The target is a MerR family transcriptional regulator from Limisphaerales. The site considered here is formed by helices and their adjoining loops, and it mixes charged and hydrophobic side chains.

Target sequence: MTQSPCDSPLVALDGYEPGPELLHSIEAAARMTHVPRRLIALYCRHGLVAPVMDPEAGGWFFNDDGIRALRRIEHLRLMCGMNFTAIRLVLELLDEVERLQRELRFLRRR

The binder is a nanobody (VHH) of 123 residues, and its starting design has no reliably modelled position on the target.

Starting sequence: QVQLQESGGGLVQPGGSLRLSCAASGDNFSNYVMGWYRQAPGHQRELVAVKASGGRPNYTESVKGRFTISRDNARKMVYLQMNSLKPEDTAVYYCNAEKDLNDYDVDNVEEYWGQGTQVTVSS

Co-folded model of the target and the binder:
């Protein structure tokens, strides 16, 4: 199972980062996540998702982390029945877990 | 219904600092997500920072570590502390208020904008 919206808490070896980050337009993100474009824009304005700005194209784009965040928000909202205050808290906690997992991998790599 | 008035813009040398202020009028300030946006000539308006009443702020990548958004709900103020300013930060900065998602239907979001304050970073 490799499609979980939440990463496993297990510590893994740090890999190298391959080539340029793949970016998806807001329209593509809407198709990929089944989240209406207007709602994606709203989530960005309210700080639930951090879009990547493309200076040349002008507008909001989303990397893989952004796509995962959108799916997670909709899962928490629709399947878990959470309000947005609770969703913000969960997203903050998951971000902190990821940070700590990266720090742990770095320290254990040697 | 909500009026926003920015202040604190000006001319500053690279590496300098500036603090923008935005005074909000109206009731229910705590129900709004406050934000700063900027627009440079020839560019689209871009998000700089946002802060709801709760939770942590969010920043565009280019300003992380240099800019800090804060808010004072009692005084109905929001601030943008801008440190280590670069010529690329030159823009008109706009204060924005949008009602928080929890208080209203996601289909009927309302937002308000200030008139903007110019920040110029030049040697």
């Amino acid at each position: 199972m490799t499609q979980s919206p939440c990463d496993s808490p297990l510590v893994a070896l740090d890999g190298y980062e391959p080539g340029p980050e793949l970016l998806h337009s807001i329209e593509a993100a809407a198709r990929m996540t089944h989240v209406p474009r207007r709602l994606i824009a709203l989530y960005c304005r309210h700080g639930l998702v951090a879009p990547v700005m493309d200076p040349e194209a002008g507008g909001w784009f989303f990397n893989d982390d952004g796509i995962r965040a959108l799916r997670r928000i909709e899962h928490l909202r629709l399947m878990c029945g959470m309000n947005f205050t609770a969703i913000r808290l969960v997203l903050e906690l998951l971000d902190e877990v990821e940070r700590l997992q990266r720090e742990l991998r770095f320290l254990r790599r040697r | 219904q909500v009026q926003l008035q920015e202040s604190g813009g000006g001319l500053v040398q690279p590496g300098g600092s500036l603090r923008l202020s935005c005074a909000a009028s109206g009731d229910n300030f705590s129900n709004y997500v406050m934000g700063w946006y900027r627009q440079a000539p020839g560019h689209q308006r871009e998000l700089v920072a946002v802060k709801a009443s709760g939770g942590r702020p969010n920043y565009t990548e280019s300003v992380k570590g240099r800019f800090t958004i804060s808010r004072d709900n009692a005084r109905k103020m929001v601030y943008l502390q801008m440190n280590s300013l670069k010529p690329e930060d030159t823009a008109v900065y706009y204060c924005n208020a949008e009602k928080d998602l929890n208080d209203y239907d996601v289909d009927n979001v309302e937002e308000y904008w200030g008139q903007g304050t110019q920040v110029t970073v030049s040697s």

Residues are numbered sequentially along each chain, without an antibody numbering scheme. All structures and binding effects are computed, and none was measured experimentally. Each variant is compared with the parent sequence, meaning the best design up to that point.

N58Y, in CDR2, leaves predicted binding about the same. Tyrosine offers a larger, aromatic surface than asparagine, but the nanobody cannot be placed with confidence in either form, so there are no contacts to compare. The starting design remains the parent sequence.

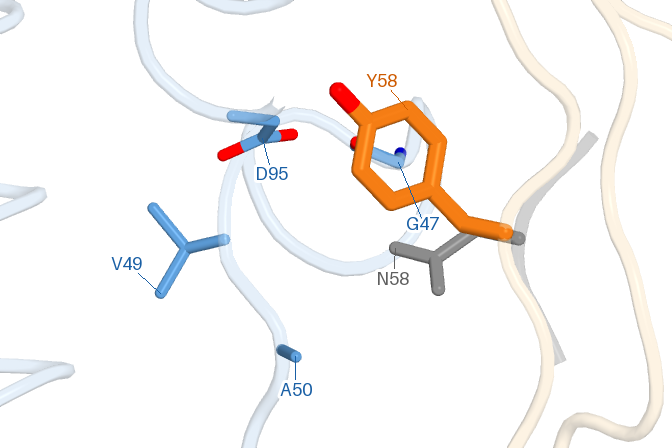
N58Y with target G47, V49, A50 and D95; close-ups show the old side chain in gray, the new one in orange and target residues in blue. Each close-up shows one of several predicted models, with close polar atoms joined by dashes; the description keeps to bonds found in a majority of the models.

D100E, in CDR3, outperforms the parent sequence in silico. The nanobody now adopts a defined pose, in which E100 makes only marginal contact with target H46 and R88. Glutamate carries the same charge one methylene farther out, which may help it approach the arginine, although such light contact explains little. D100E is carried forward.

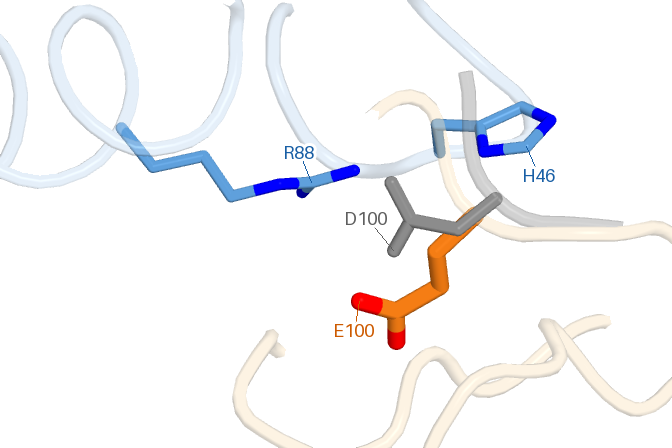
D100E beside target residues H46 and R88.

D103G, also in CDR3, is predicted to be helpful. The aspartate only grazes target N83 and F84, whereas the glycine backbone hydrogen-bonds to target R77. The pose shifts as well: binder A52 settles against target R88, and binder R56 meets target E92 through packing and a backbone hydrogen bond. Packing is lost between binder E61 and target M53, and between binder V109 and target L42. Removing the side chain plausibly lets the loop seat differently. The parent sequence becomes D100E/D103G.

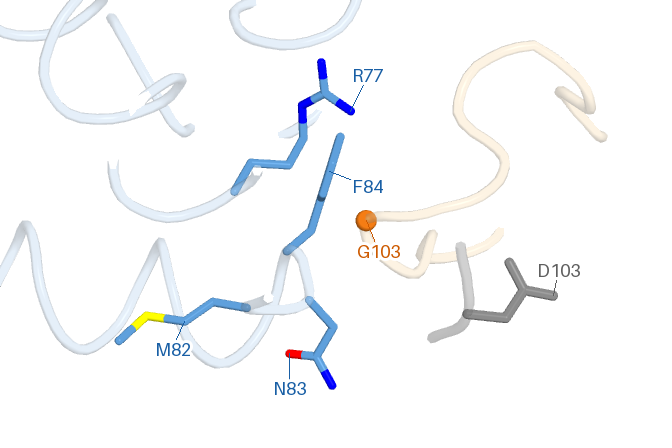
D103G with target R77, M82, N83 and F84, the old binder laid onto the new pose.

With G103V, predicted binding is far weaker. The backbone hydrogen bond from glycine to target R77 cannot be followed into the variant, which has no dependable pose. Valine branches close to the main chain and restricts its conformation, so it may exclude the shape that CDR3 takes here.

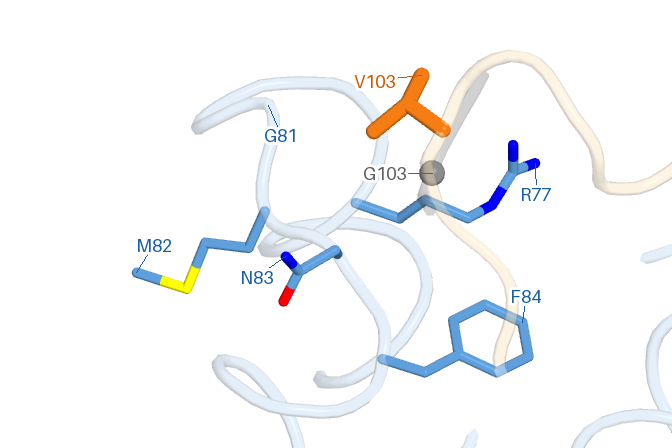
G103V near target R77 and the stretch from G81 to F84.

The CDR3 substitution L101F underperforms by a wide margin in silico. Leucine nestles against target L42, H46 and F84 and shares a main-chain hydrogen bond with that phenylalanine. The variant yields no trustworthy complex. Both side chains are hydrophobic, so the likely difficulty is fitting a larger, rigid ring into this space.

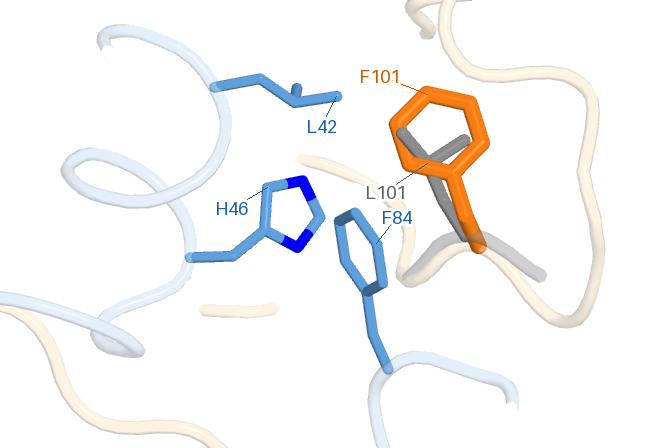
L101F among target residues L42, H46 and F84.

E98Y, near the start of CDR3, is predicted to be harmful. Glutamate forms a salt bridge with target R45 and both hydrogen-bonds to and lies against target H46. Tyrosine replaces these interactions with packing against target L42, R45 and H46. Gains elsewhere include a salt bridge from binder R56 to target E92, but target F84 loses its backbone hydrogen bond with binder L101 and its contact with binder V106. The ring may be displacing the rest of the loop.

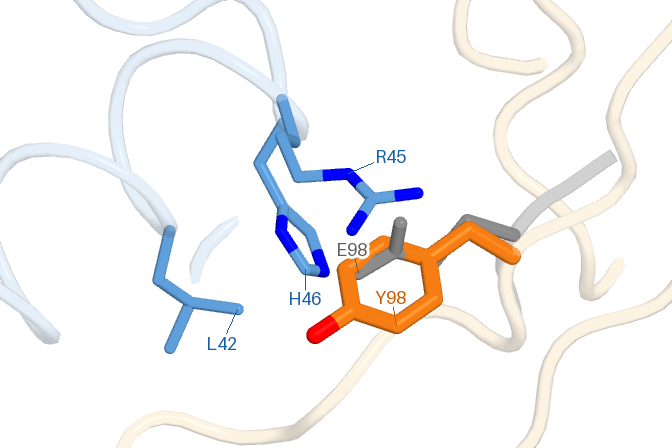
E98Y with target residues L42, R45 and H46.

R56I, in CDR2, gives much weaker predicted binding. The arginine rests against target E92 and hydrogen-bonds to it through the backbone, while the isoleucine variant cannot be positioned reliably. A long, positive side chain probably suits the acidic surface around target E92 and E96 better than a branched hydrocarbon does.

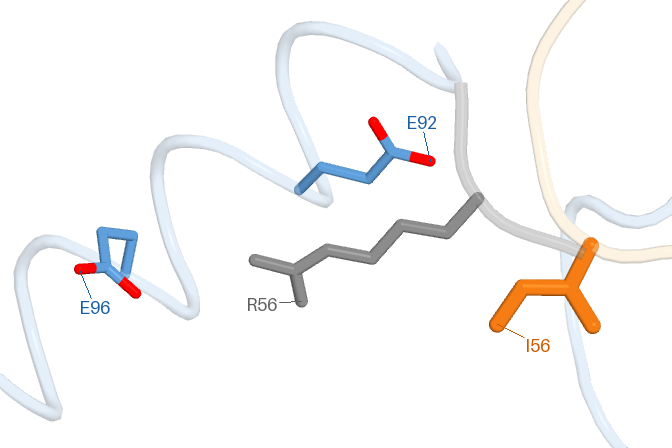
R56I beside target residues E92 and E96.

G55V, at the neighbouring CDR2 position, underperforms in silico. Glycine scarcely reaches target E92, whereas valine lies against both R88 and E92 of the target. The added contact does not explain the result. Valine may strain the turn or shield these charged groups from water without offering them a polar partner.

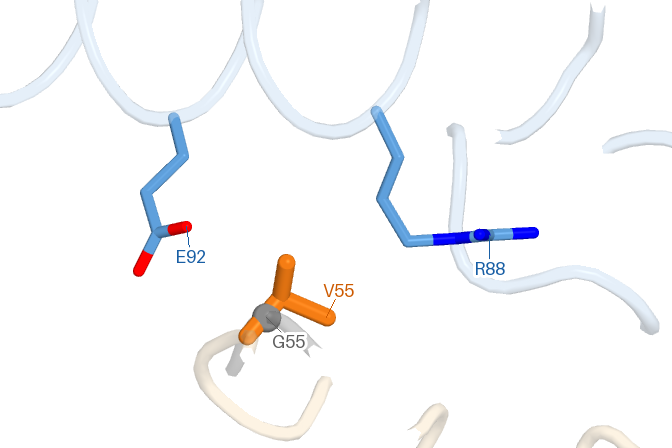
G55V with target residues R88 and E92.

Predicted binding is weaker with G103Y. Tyrosine preserves the backbone hydrogen bond to target R77 and adds packing against target R77 and G81, so the contacts alone do not account for the decline. Taken with the aspartate and valine results, it suggests that small size or backbone freedom matters more at this CDR3 position than extra surface.

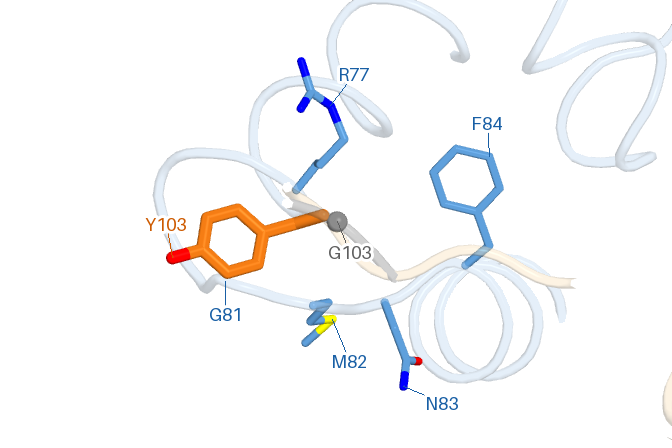
G103Y near target R77, G81 and F84.

V33L, in CDR1, is predicted to be very harmful. Valine sits against target H46, which binder E98 and L101 also contact, and with leucine the placement of the nanobody becomes uncertain. The space around this histidine may be too closely fitted for a longer, differently branched side chain.

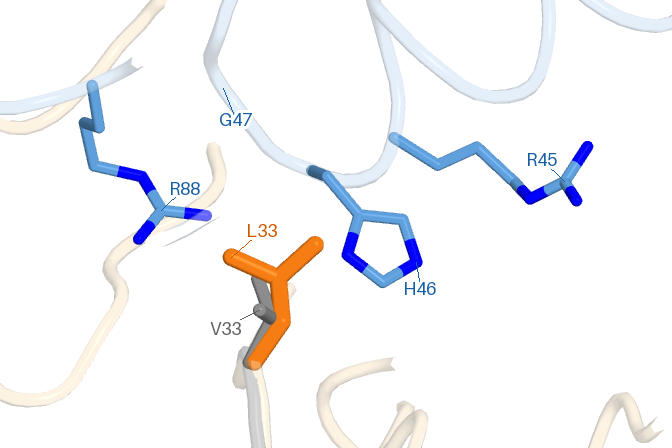
V33L with target R45, H46, G47 and R88, the variant laid onto the earlier design's pose.

E100D, which restores the starting residue, strongly underperforms the parent sequence in silico. In the current pose, glutamate forms a salt bridge with target R88 and hydrogen bonds with the side chain and backbone of target T85. With aspartate, no convincing pose remains. Because the charge is unchanged, reach is the probable requirement, and E100 is retained.

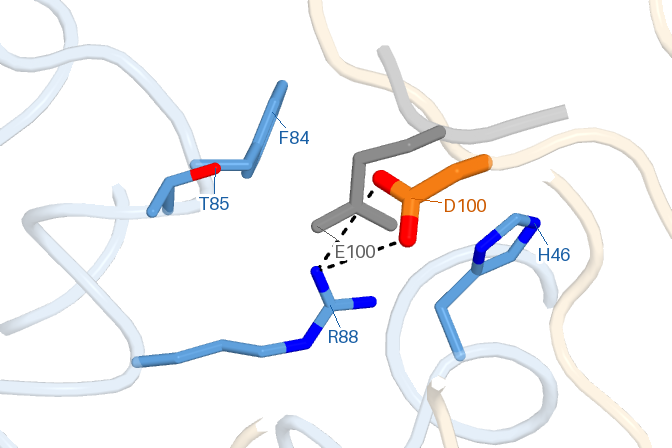
E100D with target residues H46, F84, T85 and R88.

E98L makes predicted binding far stronger. Leucine gives up the salt bridge to target R45 and the hydrogen bond to target H46, and packs against both residues. Target R45 acquires other polar partners, a hydrogen bond from binder framework residue Y37 and a salt bridge from binder E111. Binder V109 regains contact with target L42, while binder E100 loses its hydrogen bonds to target T85. A reasonable inference is that leucine covers the nonpolar parts of the arginine and histidine while neighbouring residues satisfy the charge. The parent sequence becomes E98L/D100E/D103G.

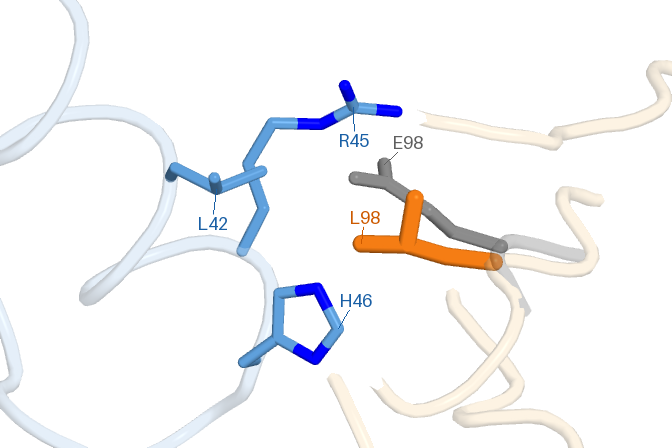
E98L with target residues L42, R45 and H46.

L98W is predicted to be severely harmful. Leucine fits against target R45 and H46, but the tryptophan variant has no well-defined binding mode. As with tyrosine earlier, an aromatic ring appears too bulky for this position, and hydrophobicity alone is apparently not enough.

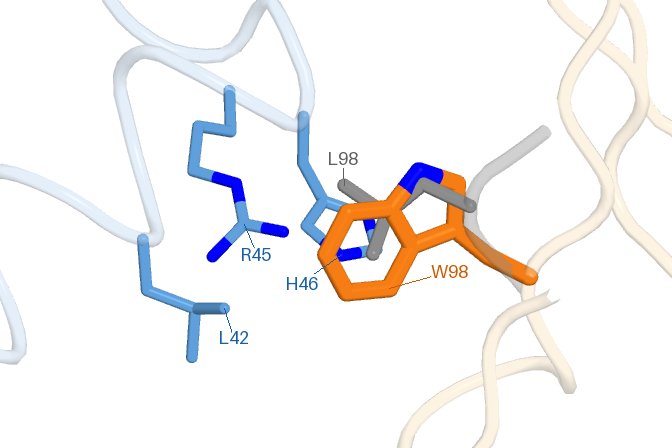
L98W beside target residues L42, R45 and H46.

V33W underperforms heavily in silico. Where valine touches only target H46, tryptophan spreads across target H46, F84, T85 and R88 and hydrogen-bonds to the threonine. The nanobody shifts, bringing its L47, V50 and P57 into contact with target R45, H46 and R88, respectively. In exchange, binder A52, E61 and L98 lose their respective packing against target R88, V52 and R45. The large ring seems to gain its contacts by pushing the binder out of a better arrangement.

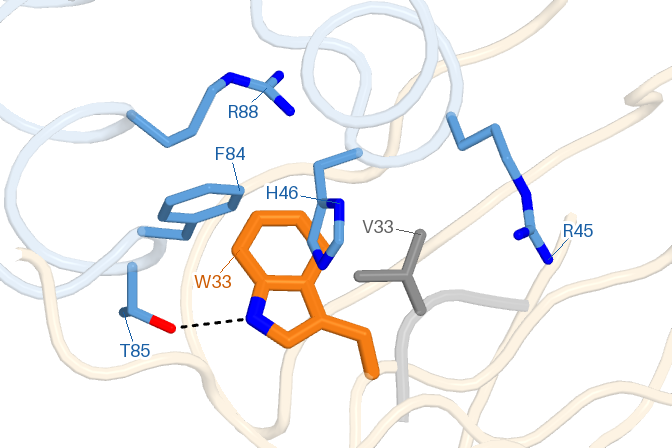
V33W among target residues R45, H46, F84, T85 and R88.

G103S is predicted to be harmless, performing about as well as the parent sequence. Serine keeps the backbone hydrogen bond to target R77 and adds contact with target R77 and G81, while binder R56 gains a salt bridge to target E92. A small, neutral side chain thus appears to be tolerated, but the new contacts bring no clear advantage and glycine stays.

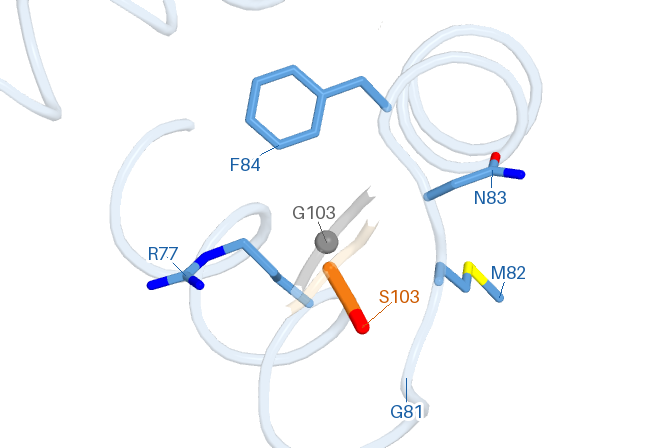
G103S near target R77 and the stretch from G81 to F84.

G103R weakens predicted binding. Like serine and tyrosine, arginine retains the backbone hydrogen bond to target R77 and lies against target R77 and G81, so these contacts do not distinguish the outcomes. Its bulk is a plausible cause, and placing a positive charge near the target arginine may add to the cost.

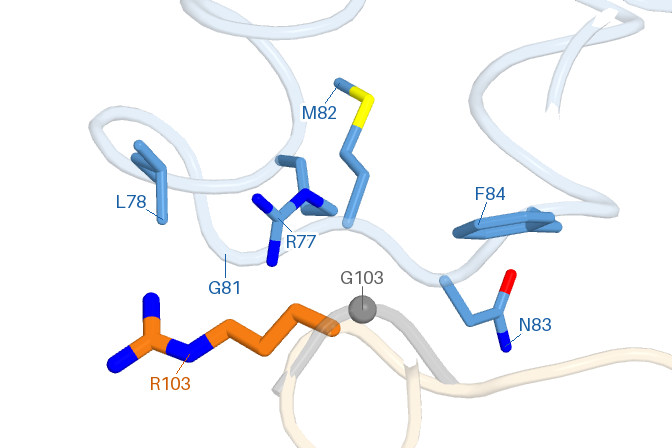
G103R with target residues R77, L78, G81 and F84.

For E100Y, predicted binding is much weaker. The substitution removes the carboxylate that pairs with target R88, and the complex can no longer be modelled with confidence. Together with the aspartate result, this suggests that binder position 100 needs both a negative charge and enough length to deliver it.

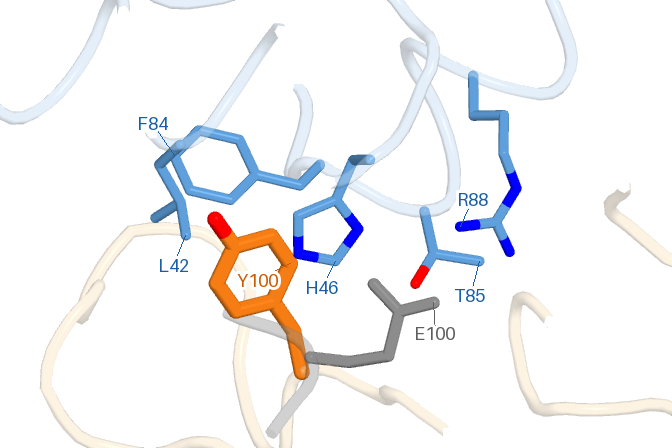
E100Y with target residues L42, H46, F84, T85 and R88.

L98A greatly underperforms the parent sequence in silico. Leucine covers target R45 and H46, whereas alanine only brushes the histidine. The hydrogen bonds from binder Y37 to target R45 and from binder G103 to target R77 also disappear. A new hydrogen bond from binder N58 to the backbone of target G47 and new packing of binder V106 against target L42 do not compensate. Alanine is probably too small to support this part of the interface.

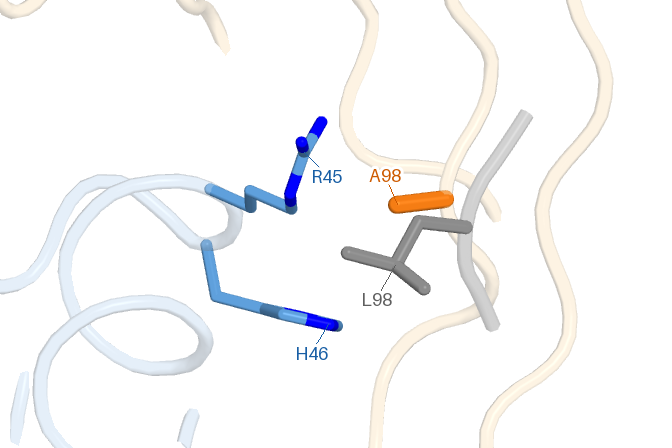
L98A beside target residues R45 and H46.

The best design overall is E98L/D100E/D103G, with all of its substitutions in CDR3. It far outperforms the starting design in silico, and its interface is predicted with confidence.

Final sequence: QVQLQESGGGLVQPGGSLRLSCAASGDNFSNYVMGWYRQAPGHQRELVAVKASGGRPNYTESVKGRFTISRDNARKMVYLQMNSLKPEDTAVYYCNALKELNGYDVDNVEEYWGQGTQVTVSS

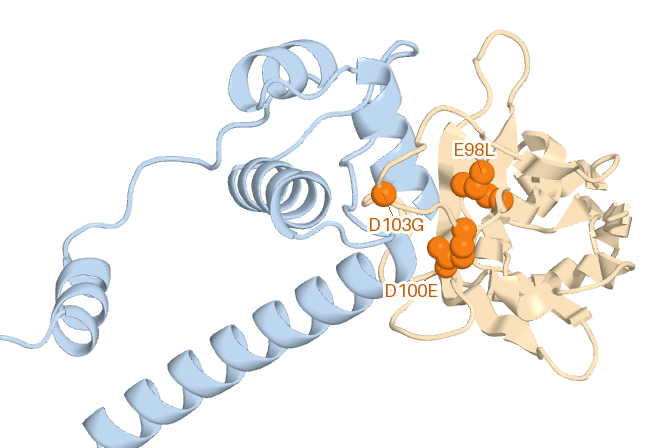
The whole final complex, with the target in pale blue, the binder in pale orange and the side chains that differ from the start as orange spheres.

Against this target, the predictions favor a binder that covers the patch around target L42, H46 and F84 with medium-sized aliphatic side chains. Binder L98 lies against target R45 and H46, and binder L101 spans the patch while hydrogen-bonding to the backbone of target F84. Valines complete the packing: binder V33 meets target H46, binder V109 meets target L42, and binder V106 meets target L39, R77 and F84.

Around this patch, the favored design supplies polar partners for the target's charged residues. Binder position 100 needs glutamate to reach target R88, position 103 does best with glycine or serine presenting its backbone to target R77, and position 56 prefers arginine to isoleucine beside target E92. Binder D107 pairs with target R38, and binder Y37 and E111 engage target R45, although no variant tests these residues.

The predictions disfavor aromatic rings at binder positions 33, 98, 100, 101 and 103, leucine at 33, valine in place of the glycines at 55 and 103, and aspartate or arginine at 103. They also disfavor shortening the side chains at 98 and 100. Added contacts often accompany weaker predicted binding here, so the preferred side chain is one that matches the available space and preserves the interactions of its neighbours.